Designing a minibinder for a Pseudomonas sensory box protein

The chemical problem at this site was to cover a hydrophobic surface, spread across a helix and a sheet, while satisfying the polar groups along its rim. The target was a methyl-accepting chemotaxis transducer/sensory box protein from Pseudomonas syringae group genomosp. 2, possibly just one domain of it.

Target sequence: MDLHSLMAAIDRSQAMIEFDLEGNILRANTNFLDCVGYRLDEVQGRHHRMFCTPEHASSVEYATFWEKLGKGAFDEGQYKRLGKNGREIWLQATYNPVFDEQGNPFKVVKFATDVTQQRKTNAEYEGKVAAIDRSFAEHHRVRPERPRAQRQRKLPQGAGLSSG

Starting binder, 69 residues: MVLTREELEEFIERLHRDYRILAEEEMELAGLSLRLIVYEKPDGSVEAALILERRDGSFSVNEAEVRRR

The two are predicted to dock like this:
């Protein structure tokens, strides 16, 4: 497979968006733009917070998230985001700092997969069961912070219903 | 997902065992050195896994279905 065919496979599989260290949008590929429902000219130069609820965007957690990324940390999880017209989407994503030759970070690259449909399918099943256990729904709205004192059993391994 | 080196080796081994590998290449993208594996599942769908080694020695892996145009 030649390089052009590999790049096309990436562009049709991976949602990719690049940010400066402060979260301002530098560029995004077509797959990301399709995922969020915006054109490039509607996102370029704006801030990543445009994809977040106003409550999250103004939170200390959000500020800390970008502060850590700007210092070269990695992050990963499932994130509730907003697309055009407030459409709720869920992204399984990684945030990857890019380092220069001196070892300093200078941008952040996000690779994401839209898992909204998988979560809706799981939620439909869980909705039929969730008359009994409402706590499961809380884990799907935000990437959980690690509770410092909590025992971390991985979520029950019922068929992806416990992922994220 | 984030994997140790051992977990990554197991992940790649499973792809090779269970699926038909269509491509496997190392490349530069957006300033990142990454490995791309493209594979066909038994149901005929095609997926791509992007693999990046992090500075702490762990691996970031992103899997997604390759969309039709």
């Amino acid at each position: 497979m030649d390089l052009h065919s590999l790049m096309a496979a990436i562009d049709r599989s991976q949602a990719m968006i690049e940010f400066d260290l402060e979260g301002n949008i530098l560029r995004a590929n077509t797959n990301f733009l399709d995922c969020v429902g915006y054109r490039l000219d509607e996102v370029q130069g704006r801030h990543h917070r445009m994809f977040c609820t106003p409550e999250h965007a103004s939170s200390v957690e959000y500020a800390t998230f970008w502060e850590k990324l700007g210092k070269g940390a990695f992050d990963e999880g499932q994130y509730k985001r907003l697309g055009k017209n407030g459409r709720e989407i869920w992204l399984q994503a990684t945030y990857n700092p890019v380092f220069d030759e001196q070892g300093n970070p200078f941008k952040v690259v996000k690779f994401a997969t839209d898992v909204t449909q998988q979560r809706k399918t799981n939620a439909e099943y869980e909705g039929k069961v969730a008359a009994i256990d409402r706590s499961f729904a809380e884990h799907h709205r935000v990437r959980p912070e690690r509770p410092r004192a909590q025992r971390q059993r991985k979520l029950p391994q019922g068929a992806g219903l416990s992922s994220g | 997902m984030v994997l140790t080196r051992e977990e990554l080796e197991e992940f790649i081994e499973r792809l090779h065992r269970d699926y038909r590998i269509l491509a496997e290449e190392e490349m530069e993208l957006a300033g990142l050195s990454l490995r791309l594996i493209v594979y066909e599942k038994p149901d005929g769908s095609v997926e791509a896994a992007l693999i990046l080694e992090r500075r702490d020695g762990s691996f970031s892996v992103n899997e997604a279905e390759v969309r039709r145009r």

Every structure here, and every gain, loss or tie, was a computational estimate rather than a measurement.

The starting binder, our first lead, laid a sheet against the target. Its leucines 29, 32, 34, 36 and 50 covered a patch that included the target's Leu6, Ile10, Val109 and Phe111. Around them, binder Asn62 hydrogen-bonded to target Gln14 and Thr94, binder Arg67 held target Arg12 and Asn31, and binder Arg55 rested on target Phe99. A script chose the edits, always applying them to the current lead.

1. Once the edits arginine 54 to leucine and valine 66 to leucine were made, the binder was predicted to grip more loosely than the current lead. Both leucines kept the old target partners, Phe74 for position 54 and Arg12 and Ser13 for position 66, so the added hydrophobicity found nothing new to cover. Elsewhere, binder Ala30 lost its backbone hydrogen bond to target Lys107, which may have contributed.

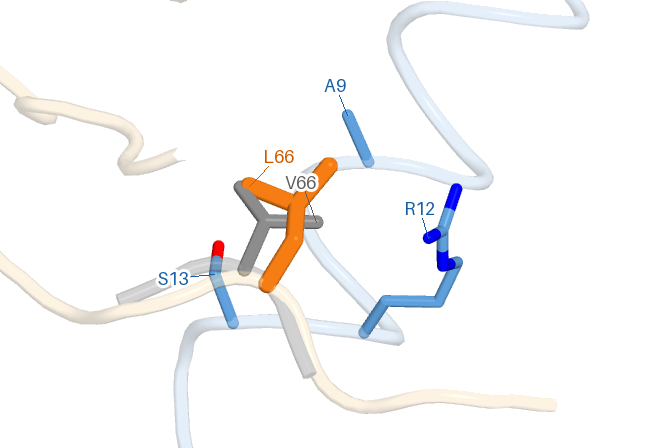
Valine 66 to leucine, with the old side chain gray, the new one orange, and target Ala9, Arg12 and Ser13 blue. Throughout, dashed lines are the polar contacts of just the one model drawn; the text follows the consensus of the predictions, so the two can differ.

2. Following leucine 50 to isoleucine, arginine 54 to tryptophan and arginine 67 to serine, the target was predicted to be bound far worse than by the current lead. The binder sat differently: its Trp54 left target Phe74 for Glu76 and the strand from Gln92 to Thr94, and its Ile50 missed target Phe111. Binder Ser67 kept none of the arginine's hydrogen bonds, so both core and rim probably suffered.

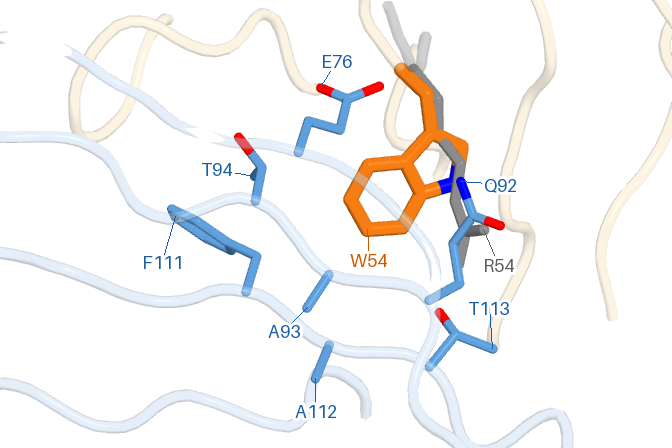
Arginine 54 to tryptophan near target Glu76, Gln92 and Thr94, with the old binder laid onto the new pose.

3. With leucine 52 to tryptophan, arginine 55 to histidine and arginine 67 to histidine, computed binding strength was far lower than the current lead's. Binder Trp52 added target Thr94 and Phe111 and hydrogen-bonded to Asn96, while binder His55 stayed on target Phe99. However, hydrogen bonds from binder positions 67 and 62 to target Asn31 and Thr94 vanished, perhaps outweighing the extra packing.

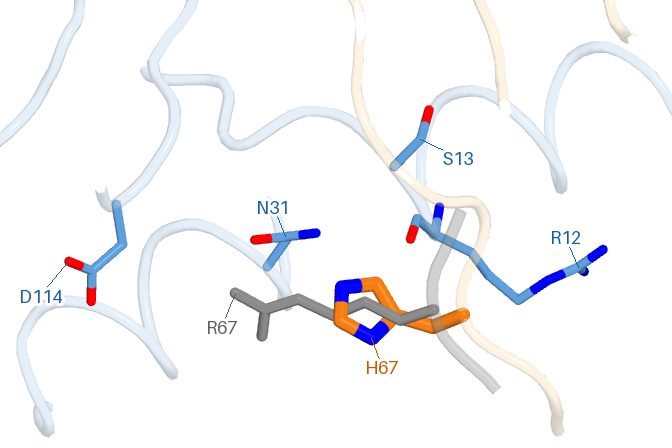
Arginine 67 to histidine beside target Arg12, Ser13 and Asn31.

4. Once leucine 52 to isoleucine and arginine 55 to tyrosine were introduced, the modelled grip was about as tight as the current lead's. Binder Tyr55 still lay against target Phe99, a reasonable partner for a ring. Binder Ile52 reached target Phe111 as binder Leu29 let go of it, plausibly an even trade. Neither edit was kept.

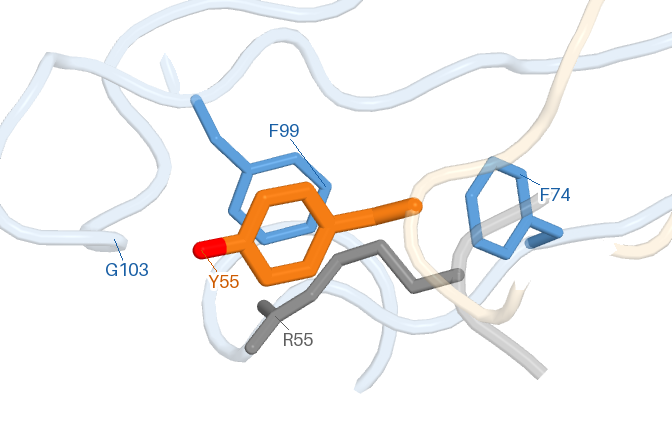
Arginine 55 to tyrosine near target Phe74, Phe99 and Gly103.

5. Following alanine 30 to glycine, arginine 54 to asparagine and arginine 55 to glutamate, predicted binding was worse than the current lead's. Binder Gly30 gave up packing against target Val109 and the backbone bond to Lys107, possibly because glycine loosened the loop. Binder Asn54 remained on target Phe74, while binder Glu55 moved from target Phe99 to Ala73 and Phe74.

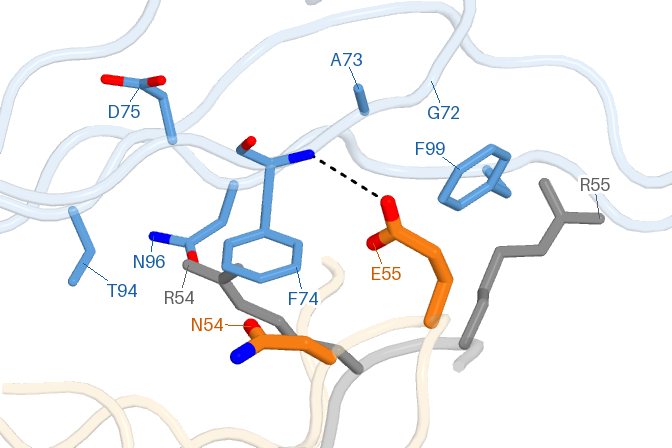
Arginine 55 to glutamate and arginine 54 to asparagine near target Ala73, Phe74 and Phe99.

6. For the design with glutamate 25 to glycine and arginine 55 to glutamate, computed binding strength fell below the current lead's. Without a side chain, binder position 25 hardly reached target Leu6, and glycine is generally a poor strand former. Binder Glu55 stayed on target Phe99, but binder Asn62 lost its bonds to target Gln14 and Thr94.

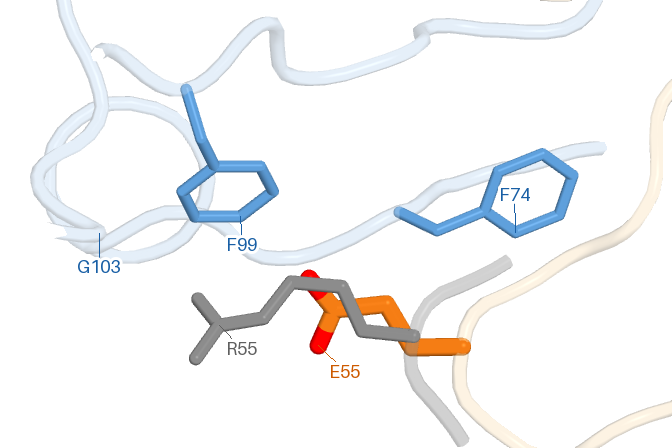
Arginine 55 to glutamate beside target Phe74, Phe99 and Gly103.

7. Once glutamate 25 to phenylalanine, leucine 34 to phenylalanine and arginine 54 to aspartate were in place, the binder was expected to grip far more loosely than the current lead. The original residues had touched target Leu6, Phe111 and Phe74, respectively. This design could not be placed reliably on the target, so crowding by the new rings remained only a guess.

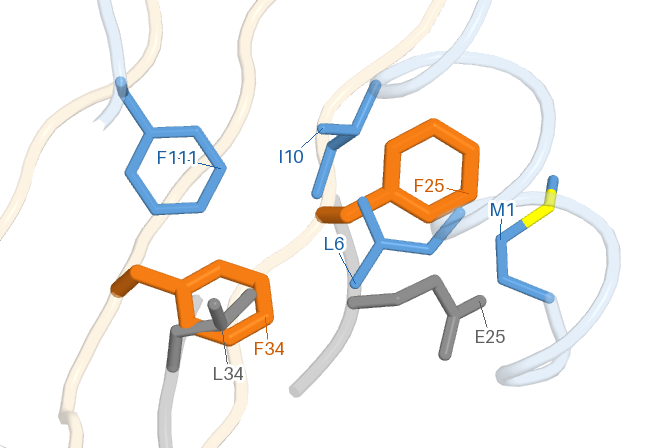
Glutamate 25 to phenylalanine and leucine 34 to phenylalanine with target Leu6, Ile10 and Phe111.

8. Following leucine 50 to serine and arginine 54 to methionine, the target was predicted to be held less well than by the current lead. Binder Ser50 hydrogen-bonded to target Ser13 and Gln14 but abandoned Ile10 and Phe111. The binder shifted, its Met54 meeting target Gln92 instead of Phe74, and its Asn62 lost its hydrogen bonds. New polar contacts apparently did not repay these losses.

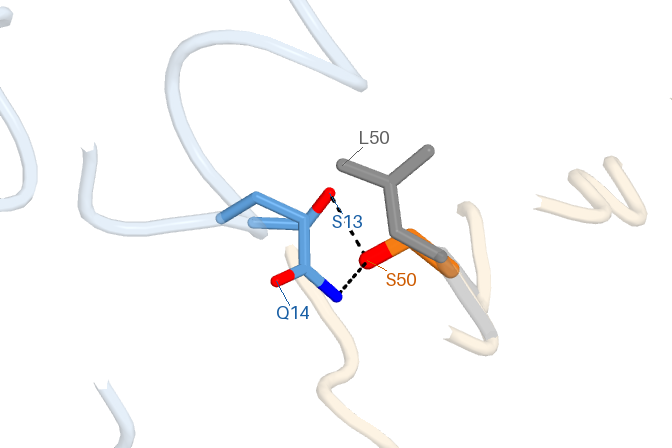
Leucine 50 to serine beside target Ser13 and Gln14, with the old binder overlaid on the new pose.

9. With asparagine 62 to aspartate, alanine 64 to aspartate and arginine 67 to glutamine, modelled binding strength was far below the current lead's. This stretch had fastened the binder to target Arg12, Ser13, Gln14, Asn31 and Thr94. No dependable arrangement emerged afterwards, though removing hydrogen-bond donors while adding negative charges that are costly to bury offered a plausible explanation.

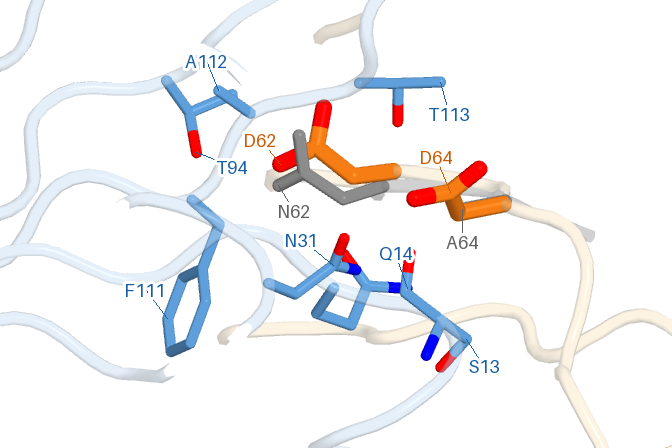
Asparagine 62 to aspartate and alanine 64 to aspartate, laid onto the earlier pose near target Ser13, Gln14 and Thr94.

10. Once alanine 30 to isoleucine and leucine 32 to phenylalanine were made, the predicted grip was looser than the current lead's. Binder Leu32 had nestled among target Asn96, Val98, Val109 and Phe111, whereas phenylalanine kept only Val98. Binder Ile30 left target Lys107 and Val109 for Phe99, Asp100 and Glu101. The binder shifted, suggesting that the bulkier pair did not fit.

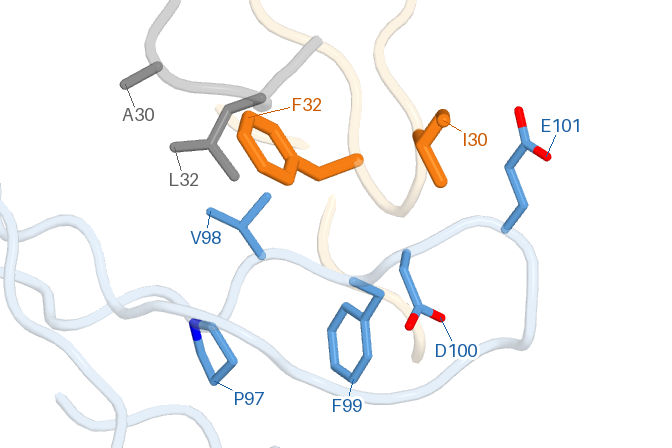
Alanine 30 to isoleucine and leucine 32 to phenylalanine near target Val98 to Glu101, with the old binder overlaid on the new pose.

11. Following alanine 30 to proline and leucine 34 to aspartate, computed binding was far worse than the current lead's. Binder Pro30 lost the backbone bond to target Lys107, and binder Asp34, ill suited to a hydrophobic face, no longer touched target Phe111. Binder Leu29 also came away from target Ile10, Met16 and Phe111, so the disturbance spread beyond the edits.

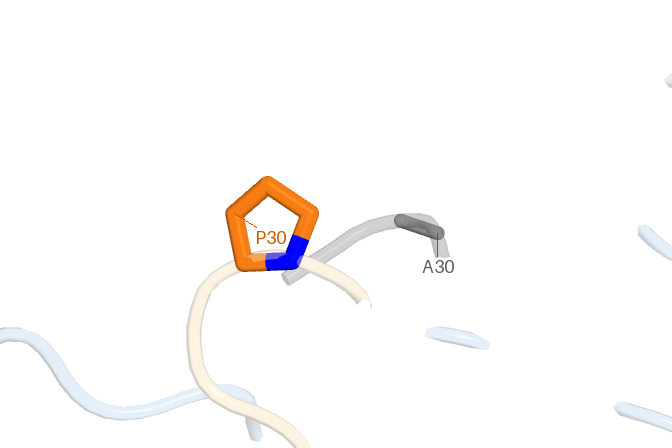
Alanine 30 to proline, with the old binder laid onto the new pose.

12. For methionine 1 to arginine, arginine 55 to methionine and valine 66 to glutamine, predicted binding strength was far lower than the current lead's. Binder Arg1 gained a backbone bond to target Glu76, but binder Met55 only grazed target Phe99, and binder Gln66 lost target Ser13. The binder also slid along the target's first helix, making the cost hard to assign.

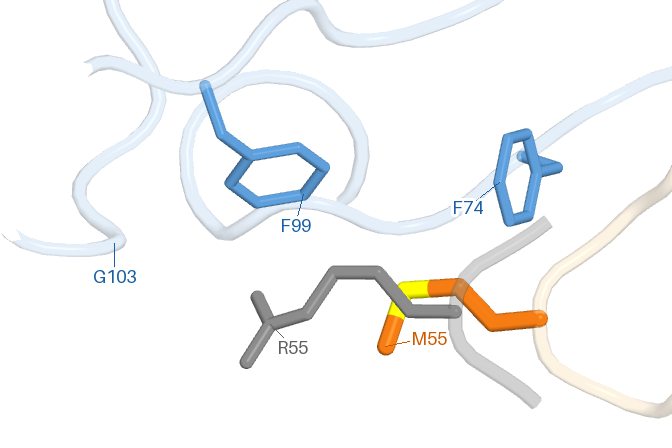
Arginine 55 to methionine near target Phe74, Phe99 and Gly103.

13. Once arginine 55 to glutamate and glutamate 65 to serine were introduced, the binder was expected to hold more loosely than the current lead. Binder position 65 remained peripheral, and position 55 still met target Phe99. The charge reversal may have mattered, as may the lost bond between binder Asn62 and target Thr94, but the contacts gave no clear answer.

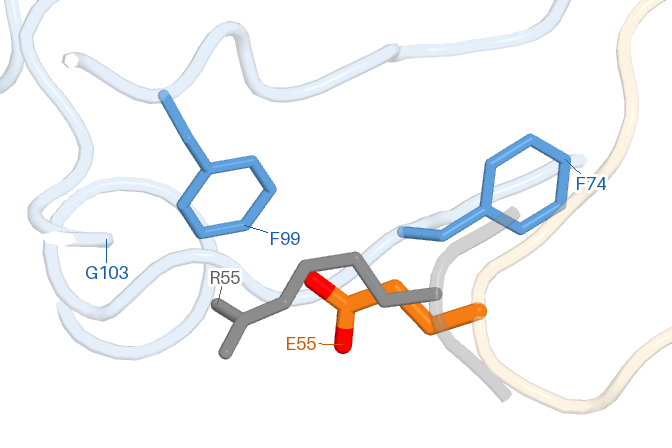
Arginine 55 to glutamate with target Phe74, Phe99 and Gly103.

14. Following glutamate 24 to aspartate, methionine 27 to leucine and serine 33 to proline, the target was predicted to be bound better than by the current lead. The contacts did not explain this. Binder positions 24 and 33 had no lasting target contact before or after, and binder Leu27 merely brushed target Leu6 and Ile10, where methionine had packed. Binder Asn62 even lost its bond to target Thr94. Perhaps the binder's own shape benefited. All three edits were carried forward.

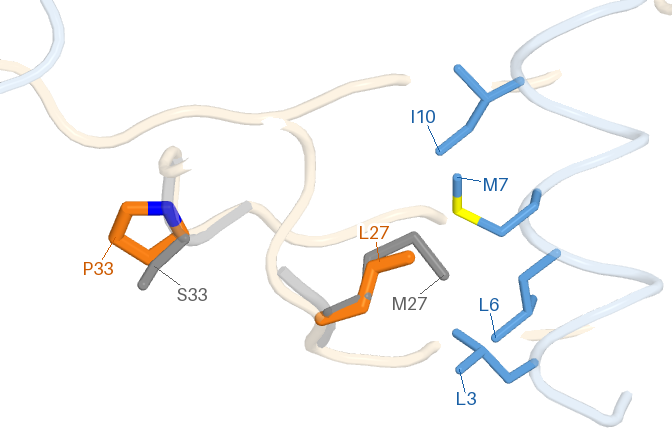
Methionine 27 to leucine and serine 33 to proline, with target Leu3, Leu6, Met7 and Ile10.

15. With arginine 54 to asparagine and alanine 64 to glycine, computed binding strength rose above the current lead's. Binder Asn54 kept target Phe74, while binder Gly64 only skimmed target Ser13, where alanine had packed. Binder Arg55 gained a hydrogen bond to the backbone of target Gly103, binder Met1 a backbone bond to target Glu76, and binder Asp56 contact with target Phe74. The smaller side chains may have let their neighbors settle. Both edits joined the lead.

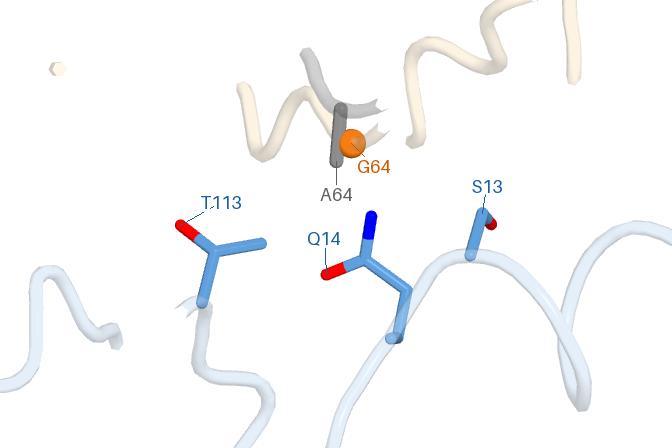
Alanine 64 to glycine beside target Ser13, Gln14 and Thr113.

16. Once leucine 29 to methionine, leucine 50 to phenylalanine and arginine 55 to isoleucine were made, the modelled grip was far looser than the current lead's. Binder Met29 and Phe50 kept the same partners, although binder Asn62 came off target Phe111. Binder Ile55, short and without a side-chain donor, lost the bond to target Gly103 and most contact with Phe99, probably part of the cost.

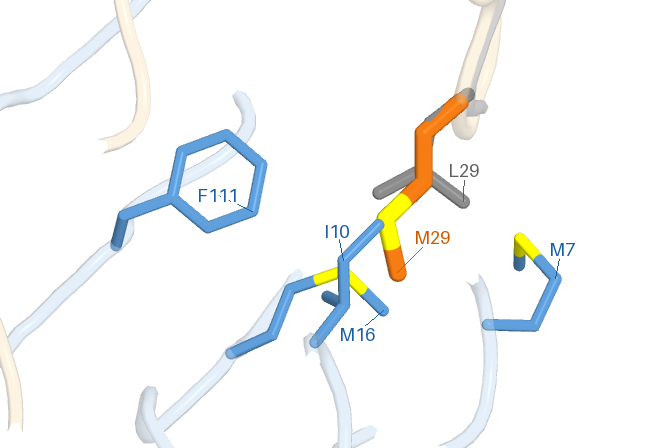
Leucine 29 to methionine among target Met7, Ile10, Met16 and Phe111.

17. Following leucine 29 to phenylalanine and glutamate 65 to asparagine, the target was predicted to be bound about as well as by the current lead. Binder Phe29 lost target Met16 but kept Met7, Ile10 and Phe111, suggesting room for a ring in this hydrophobic patch. Binder position 65 stayed marginal. The lead was unchanged.

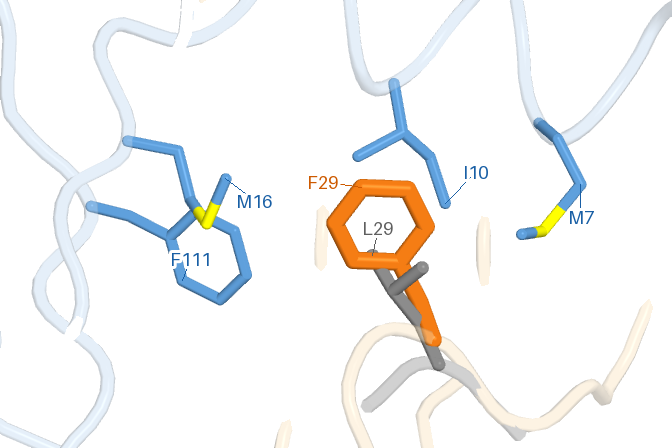
Leucine 29 to phenylalanine among target Met7, Ile10, Met16 and Phe111, with the old binder overlaid on the new pose.

18. For leucine 32 to serine, leucine 52 to valine and arginine 55 to lysine, computed binding strength was lower than the current lead's. Binder Ser32 surrendered nearly all the leucine's packing, and binder Val52 kept target Asn96 but fell short of Phe111, which the lead's leucine now reached. Binder Lys55 preserved the charge but lost the bond to target Gly103. Shorter reach seemed the common thread.

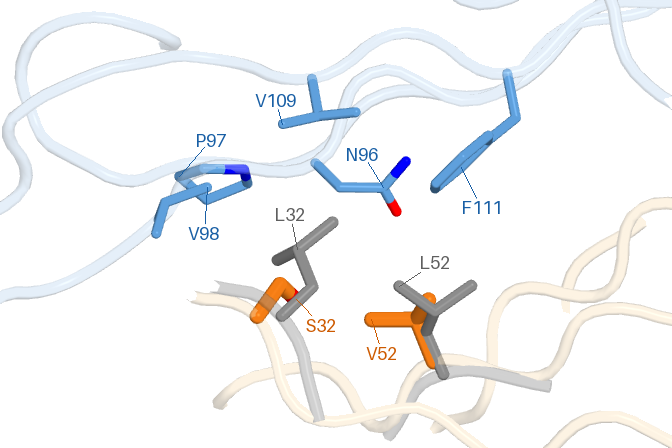
Leucine 32 to serine and leucine 52 to valine near target Asn96, Val98, Val109 and Phe111.

19. Once glutamate 25 to arginine and arginine 55 to glutamate were in place, the binder was predicted to grip more loosely than the current lead. Binder Arg25 kept target Leu6 and bonded to the backbone of target Met1. Binder Glu55 exchanged target Phe99 and Gly103 for packing and a hydrogen bond at Phe74, possibly a poorer arrangement.

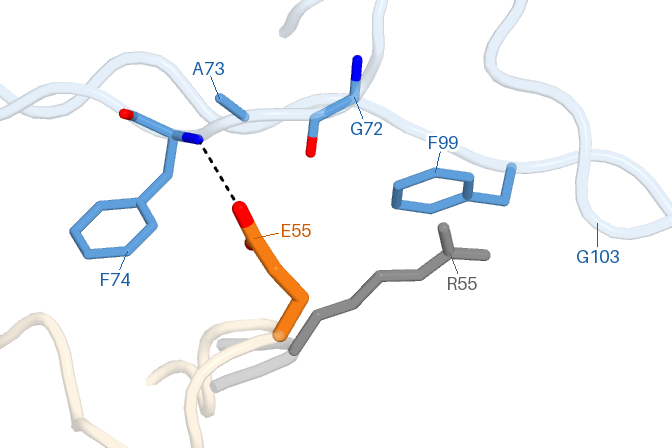
Arginine 55 to glutamate near target Ala73, Phe74, Phe99 and Gly103.

The best design overall was design 15, predicted to bind far better than the start, with a confidently modelled interface. It carried glutamate 24 to aspartate, methionine 27 to leucine, serine 33 to proline, arginine 54 to asparagine and alanine 64 to glycine.

Final sequence: MVLTREELEEFIERLHRDYRILADEELELAGLPLRLIVYEKPDGSVEAALILENRDGSFSVNEGEVRRR

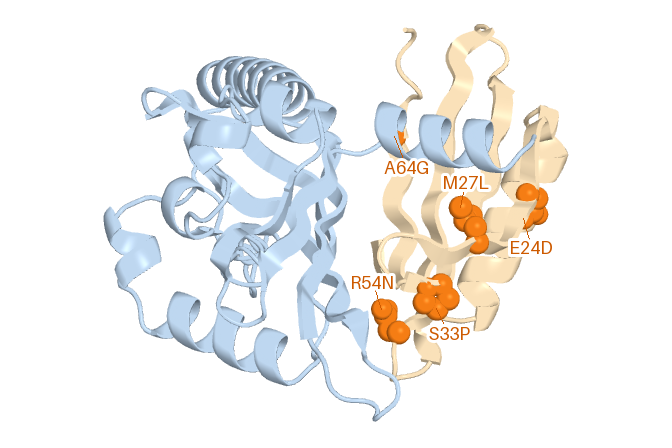
The final complex, with the target pale blue, the binder pale orange and side chains differing from the start as orange spheres.

So what did this target want? Edits always came in groups, which made each preference an inference. At the center, the predictions favored leucines at binder positions 29, 32, 50 and 52, covering the target's Ile10, Phe111 and their neighbors. Phenylalanine at 29 and isoleucine at 52 appeared tolerable, whereas every design that altered binder Leu32, Leu34 or Leu50 lost ground.

At the rim, the predictions favored keeping binder Ala30 for its backbone bond to target Lys107, binder Asn62 against target Thr94, and binder Arg67 against target Arg12 and Asn31. Binder position 55 seemed to suit arginine, which could lie on target Phe99 while reaching Gly103, although tyrosine was tolerated earlier. The smaller binder residues Asn54 and Gly64 were favored as a pair, and Asp24, Leu27 and Pro33 as a trio.

The predictions argued against glutamate at binder position 55, aspartates at 62 and 64 together, added bulk at 30 and 32, and polar side chains in the hydrophobic center, even where they offered new hydrogen bonds.